User: The target is a carbonic anhydrase from Jeotgalibacillus: MRMMDRIDTKKAMVITDFDQELASSFKEITNRDAEELLVFNSYGALISQPYGCLMRNVILALYYEGVQDIYILAENAQQHDQDDLLEKMKEAGITEHTLKTLNYLDAVQHNVLNWLAGPSDVHEAMRKNKELITKHPLIPKTVTVRTFIVDRETGGYEEVY
The starting design is a 94-residue minibinder: GETIKFVYDDDGRIKAVELGRVVAEFDPKSKKPKKLAPDKPQKGDVSVKRKGSKKAKKAALTMTYDKAKDTVTVFLKFDDGAQRQLTVPKANVQ
Where do they meet?

Model: The target site includes a helical stretch from Glu21 to Glu28, the loop residue Asn76, and two strands joined by a loop, running from Ile149 to Glu158. The binder approaches mainly with its own strands. All structures and binding effects here are computed predictions, not experimental measurements.

User: What does Val22Thr do in the binder's third strand?

Model: It is predicted to improve binding. Both side chains rest against target Thr154, and elsewhere binder Leu86 gains contact with target Glu28, while binder Glu2 comes near that same acid. Threonine keeps valine's branched shape and may suit a polar neighbor better, though it shows no new hydrogen bond. This mutant becomes the parent, the design on which further replacements are made.

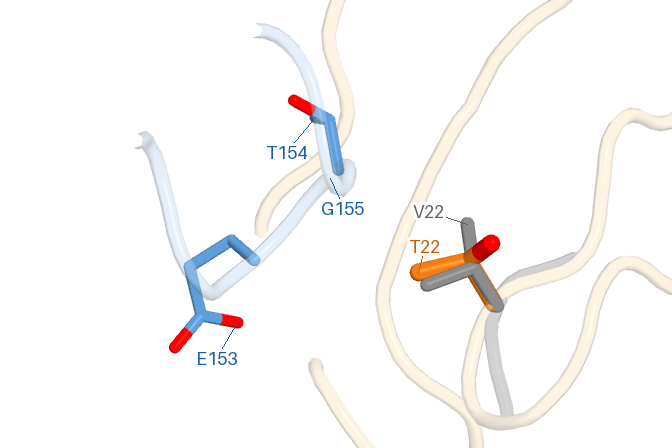
Val22Thr beside target Glu153, Thr154 and Gly155, with the old side chain gray, the new one orange and target residues blue. Only one of the repeated predictions is pictured each time, with dashes for its possible hydrogen bonds; the discussion ignores those that don't recur across predictions.

User: And Arg21Phe + Arg84Tyr?

Model: This mutant is predicted to bind far worse, with no reliable bound arrangement. In the parent, the binder's loop residue Arg21 forms a salt bridge with target Glu21. Binder Arg84, in the seventh strand, pairs with target Glu28 and hydrogen-bonds to the Thr154 backbone. Aromatic rings cannot supply those charges, but this pair does not reveal which loss matters. The parent stays.

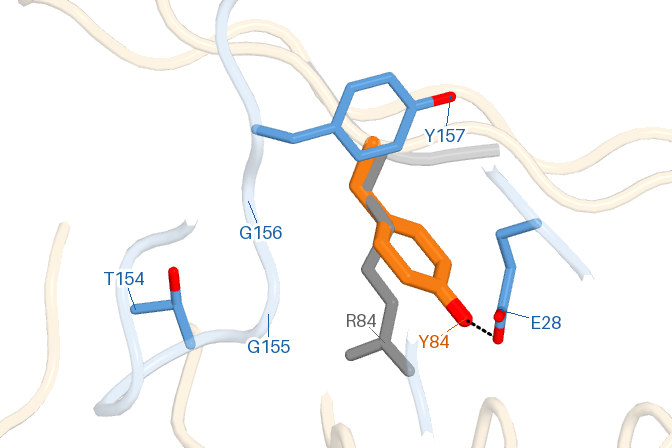
Arg84Tyr with target Glu28 and Thr154 through Tyr157.

User: What about Glu2His, in the loop at the binder's beginning?

Model: It is predicted to impair binding and is dropped. Histidine removes a negative charge near target Glu28 and leans on target Lys27, which sounds helpful. However, binder Arg50 loses its salt bridge to target Glu153, so the cost may lie elsewhere.

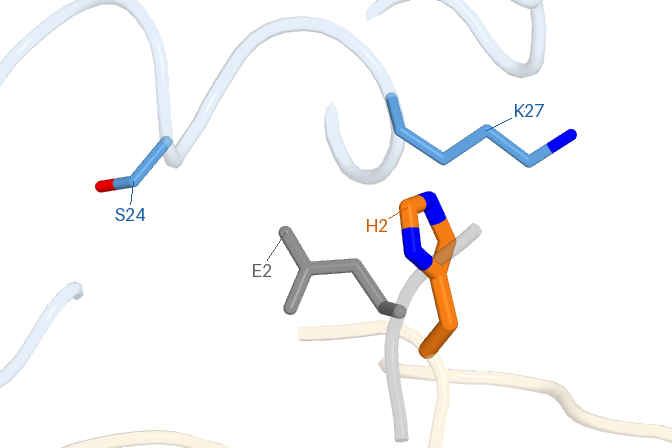
Glu2His near target Ser24 and Lys27.

User: How does Ala82Phe fare, in the seventh strand?

Model: The mutant is predicted to bind better. Alanine only grazes target Gly156 and Tyr157, whereas the ring reaches across target Asn76, Ile149, Asp151, Tyr157 and Glu158. Covering this partly hydrophobic patch probably outweighs the lost salt bridge between binder Arg50 and target Glu153. Phe82 is carried forward.

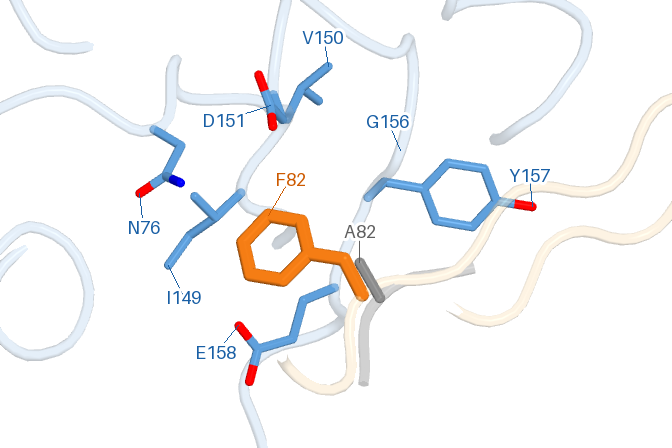
Ala82Phe among target Asn76, Ile149, Asp151, Tyr157 and Glu158.

User: What happens with Asp80Lys in the nearby loop?

Model: Predicted binding is about the same. Aspartate has no lasting contact with the target, and lysine merely brushes target Glu158, perhaps too distant for the charge reversal to matter. Binder Arg50 switches its salt bridge from target Glu21 to Glu153. The parent keeps Asp80.

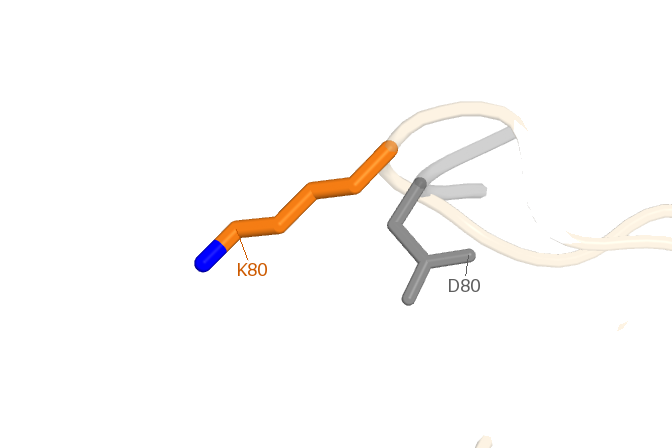
Asp80Lys, with no target residue close enough to be drawn.

User: And Ser53Lys, in another loop?

Model: It leaves predicted binding essentially unchanged and is not kept. Both residues only skim target Glu153. An opposite charge nearby evidently does not guarantee a salt bridge.

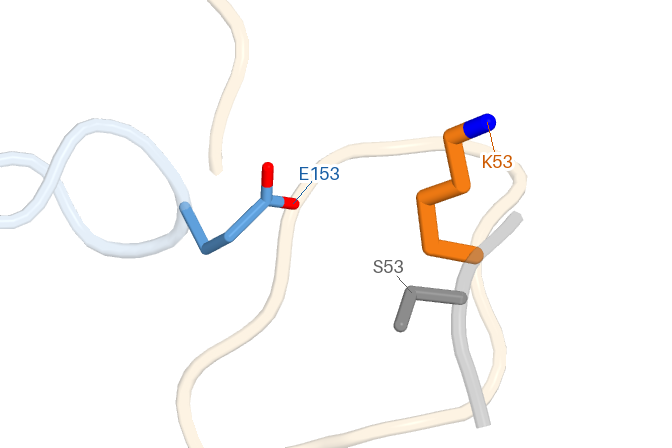
Ser53Lys beside target Glu153.

User: What does Gln85Arg do in the seventh strand?

Model: The mutant is predicted to bind about as well as the parent, which stays. Glutamine lies at the fringe of target Glu28 and Tyr157. Arginine hydrogen-bonds to Tyr157 through its backbone, which needs no particular side chain, and binder Arg50 regains its salt bridge to target Glu153.

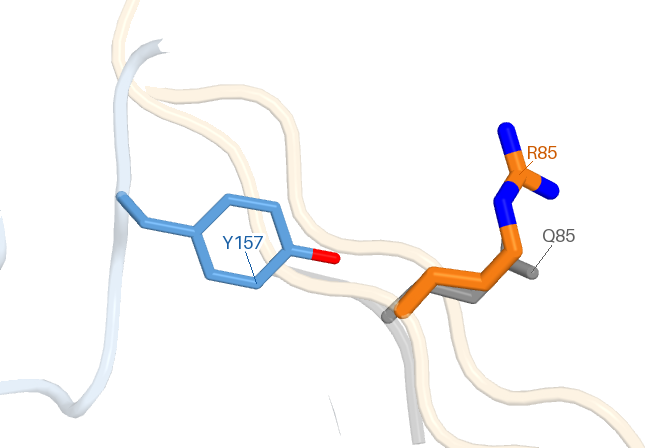
Gln85Arg beside target Tyr157.

User: How about Gln83Trp + Arg84Leu?

Model: Together they are predicted to impair binding, so neither is kept. Tryptophan preserves the backbone hydrogen bond to target Tyr157 and spreads over Tyr157, Glu158 and Glu159. Leucine lies against target Glu28 and Gly155 through Tyr157, but gives up arginine's salt bridge to Glu28 and hydrogen bond to Thr154. Added packing may not repay those polar losses, although the two effects cannot be separated.

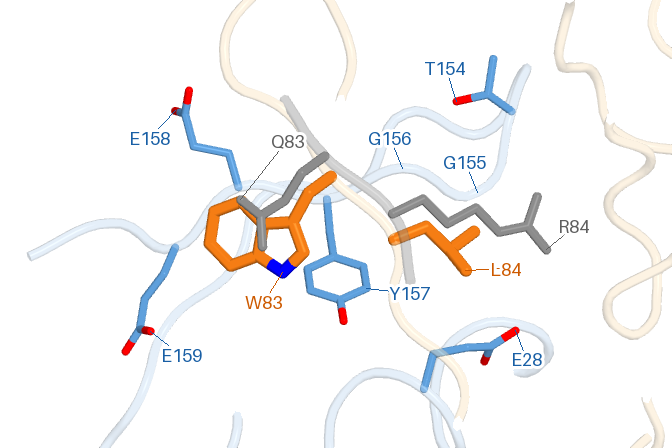
Gln83Trp + Arg84Leu with target Glu28 and Thr154 through Glu159.

User: What about Phe78Leu in the sixth strand?

Model: This mutant is predicted to bind worse. Both side chains touch target Thr154, so the direct contacts do not explain it. The larger ring may fill the space better or support its neighbors; without it, binder Asp80 sits near the similarly charged target Asp151. Phe78 stays.

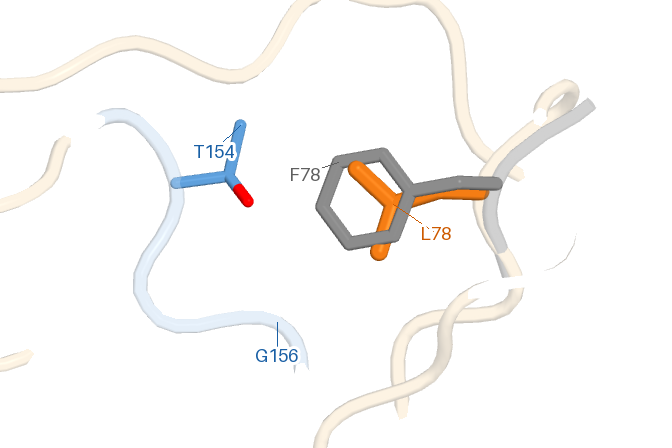
Phe78Leu beside target Thr154 and Gly156.

User: And Arg50Ile in the fourth strand?

Model: It is predicted to impair binding and is discarded. Isoleucine retains the packing and backbone hydrogen bond with target Glu153. It loses the salt bridge to target Glu21 and the hydrogen bond to the target's Arg152 backbone. Those interactions seem worth more than relief from Arg152's positive charge.

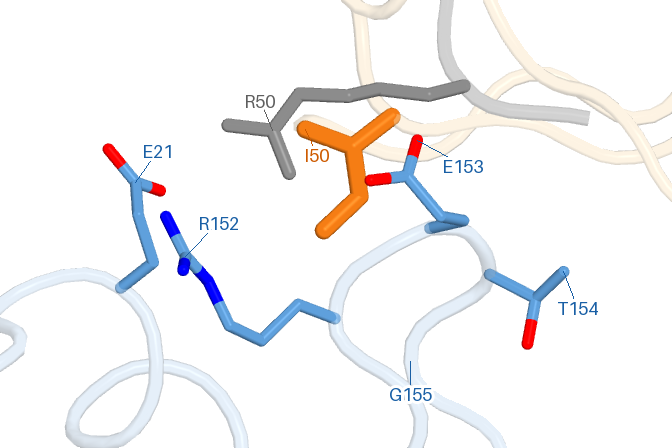
Arg50Ile with target Glu21 and Arg152 through Gly155.

User: What comes of Arg84Glu + Gln85Ile?

Model: The pair is predicted to bind far worse, and no dependable complex emerges. Glutamate would face target Glu28 with a like charge where arginine forms a salt bridge, while isoleucine replaces a glutamine with only marginal contacts. Position 84 is the likelier cause, though it is not changed alone. The parent stands.

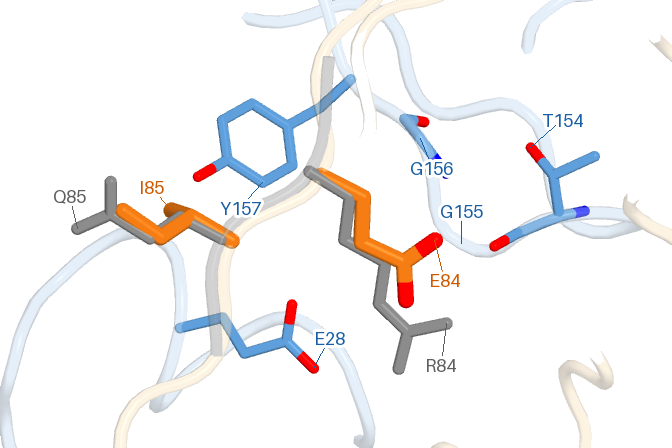
Arg84Glu + Gln85Ile laid onto the parent's pose, with target Glu28 and Thr154 through Tyr157.

User: What does Phe82Ser do?

Model: It is predicted to impair binding. Serine scarcely reaches target Tyr157 and Glu158 and leaves the ring's contacts with Asn76, Ile149 and Asp151 unmade. As with alanine, a small side chain appears unable to cover this patch, so Phe82 remains.

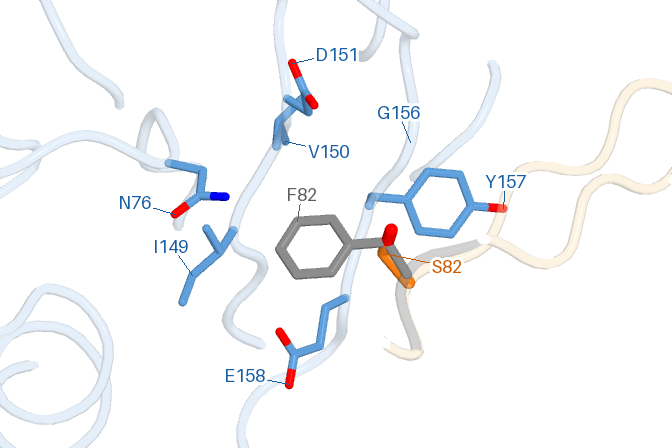
Phe82Ser among target Asn76, Ile149, Asp151, Tyr157 and Glu158.

User: And Glu2Leu?

Model: This replacement is predicted to improve binding. Glutamate touches target Lys27 but puts its charge near Glu28. Leucine nestles against both, presumably along their hydrocarbon portions, and binder Arg50 regains its salt bridge to target Glu153. Since histidine also removes the acid yet fares worse, nonpolar fit probably matters as well as charge. Leu2 joins the parent.

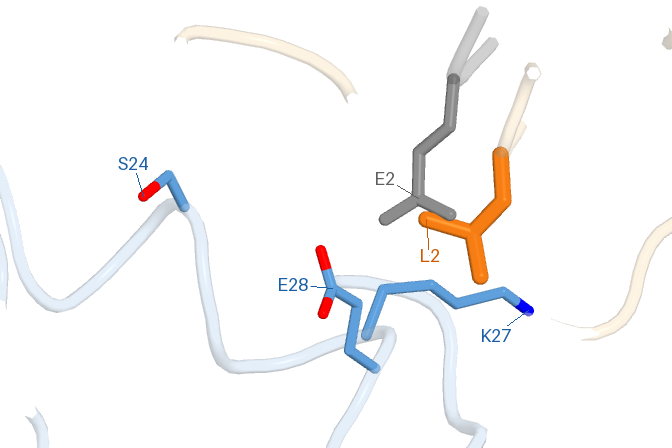
Glu2Leu near target Ser24, Lys27 and Glu28.

User: How does Gln85Glu compare?

Model: It makes no appreciable difference to predicted binding and is not adopted. Both residues hydrogen-bond to target Tyr157 through their backbone. With arginine also tolerated, charge seems unimportant here.

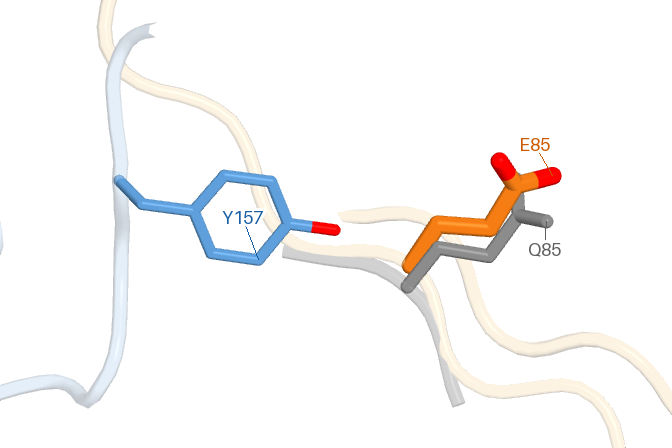
Gln85Glu beside target Tyr157.

User: What about Arg21Phe + Asp80Lys?

Model: The combination is predicted to bind better and becomes the parent. Binder Phe21 trades the salt bridge with target Glu21 for packing against Ser24 and Gly155, while binder Lys80 just grazes target Glu158. Binder Arg50 gives up its Glu153 salt bridge and gains hydrogen bonds to target Ser24 and the Glu21 backbone.

Asp80Lys alone is neutral in an earlier parent, which hints that the ring contributes more, but Arg21Phe never appears alone. The result also points toward Arg84Tyr as the trouble in the earlier pair.

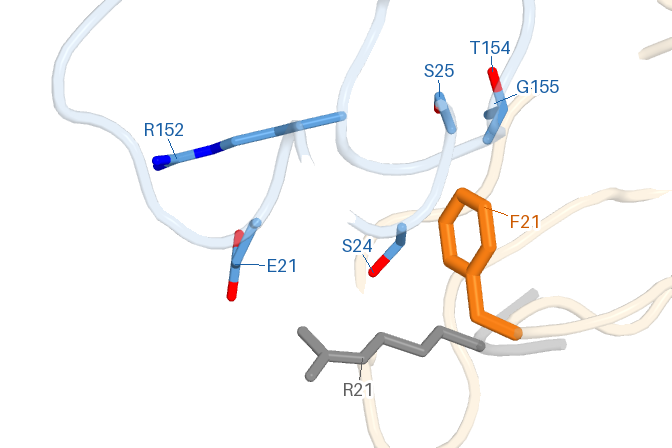
Arg21Phe with target Glu21, Ser24, Ser25 and Gly155.

User: And Arg50Lys + Gln83Val?

Model: Predicted binding stays about level, so the parent is retained. Lysine keeps the packing and backbone bond with target Glu153, and exchanges arginine's hydrogen bonds to target Glu21, Ser24 and Arg152 for a salt bridge with Glu21. Valine keeps the backbone bond to target Tyr157 and adds packing there, while binder Ser53 loses a hydrogen bond to target Glu153. Both replacements seem tolerable, though their effects could cancel.

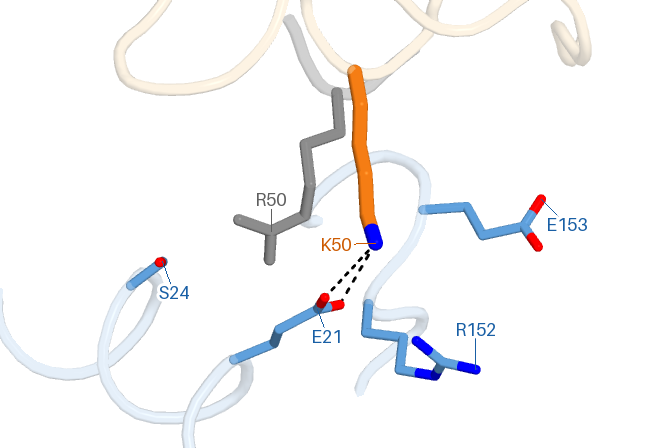
Arg50Lys with target Glu21, Ser24, Arg152 and Glu153.

User: Which design comes out best, and what does this target want?

Model: The best carries Glu2Leu + Arg21Phe + Val22Thr + Asp80Lys + Ala82Phe and is predicted to bind far better than the start, with a confidently modelled interface.

Its sequence is: GLTIKFVYDDDGRIKAVELGFTVAEFDPKSKKPKKLAPDKPQKGDVSVKRKGSKKAKKAALTMTYDKAKDTVTVFLKFDKGFQRQLTVPKANVQ

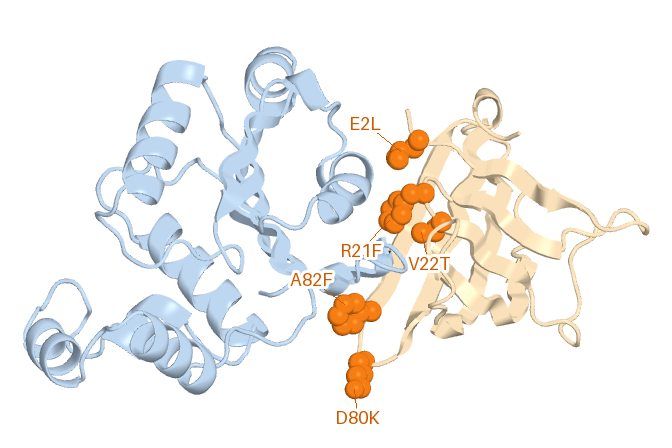
The whole final complex, with the target pale blue, the binder pale orange and side chains that differ from the start as orange spheres.

The predictions favor a binder that grips the target's loop and adjoining strand through backbone hydrogen bonds, from binder position 50 to target Glu153 and from binder position 83 to target Tyr157. Long, positive side chains suit the surrounding acids: binder Arg84 at target Glu28, and arginine or perhaps lysine at binder position 50 near target Glu21. Binder Lys57 also pairs with target Asp151, though it is never varied.

For packing, they favor binder Phe82 over target Ile149 and Tyr157, binder Thr22 and Phe78 against target Thr154, and binder Leu2 along target Lys27 and Glu28. Binder Phe21 against target Ser24 and Gly155 is favored in company with Lys80.

They argue against shrinking binder residues 78 or 82, putting isoleucine at 50, and placing glutamate or histidine at 2. Every mutant lacking Arg84 is predicted to bind worse, although each carries a second replacement. Changing charge alone at the peripheral binder positions 53, 80 and 85 offers little predicted benefit.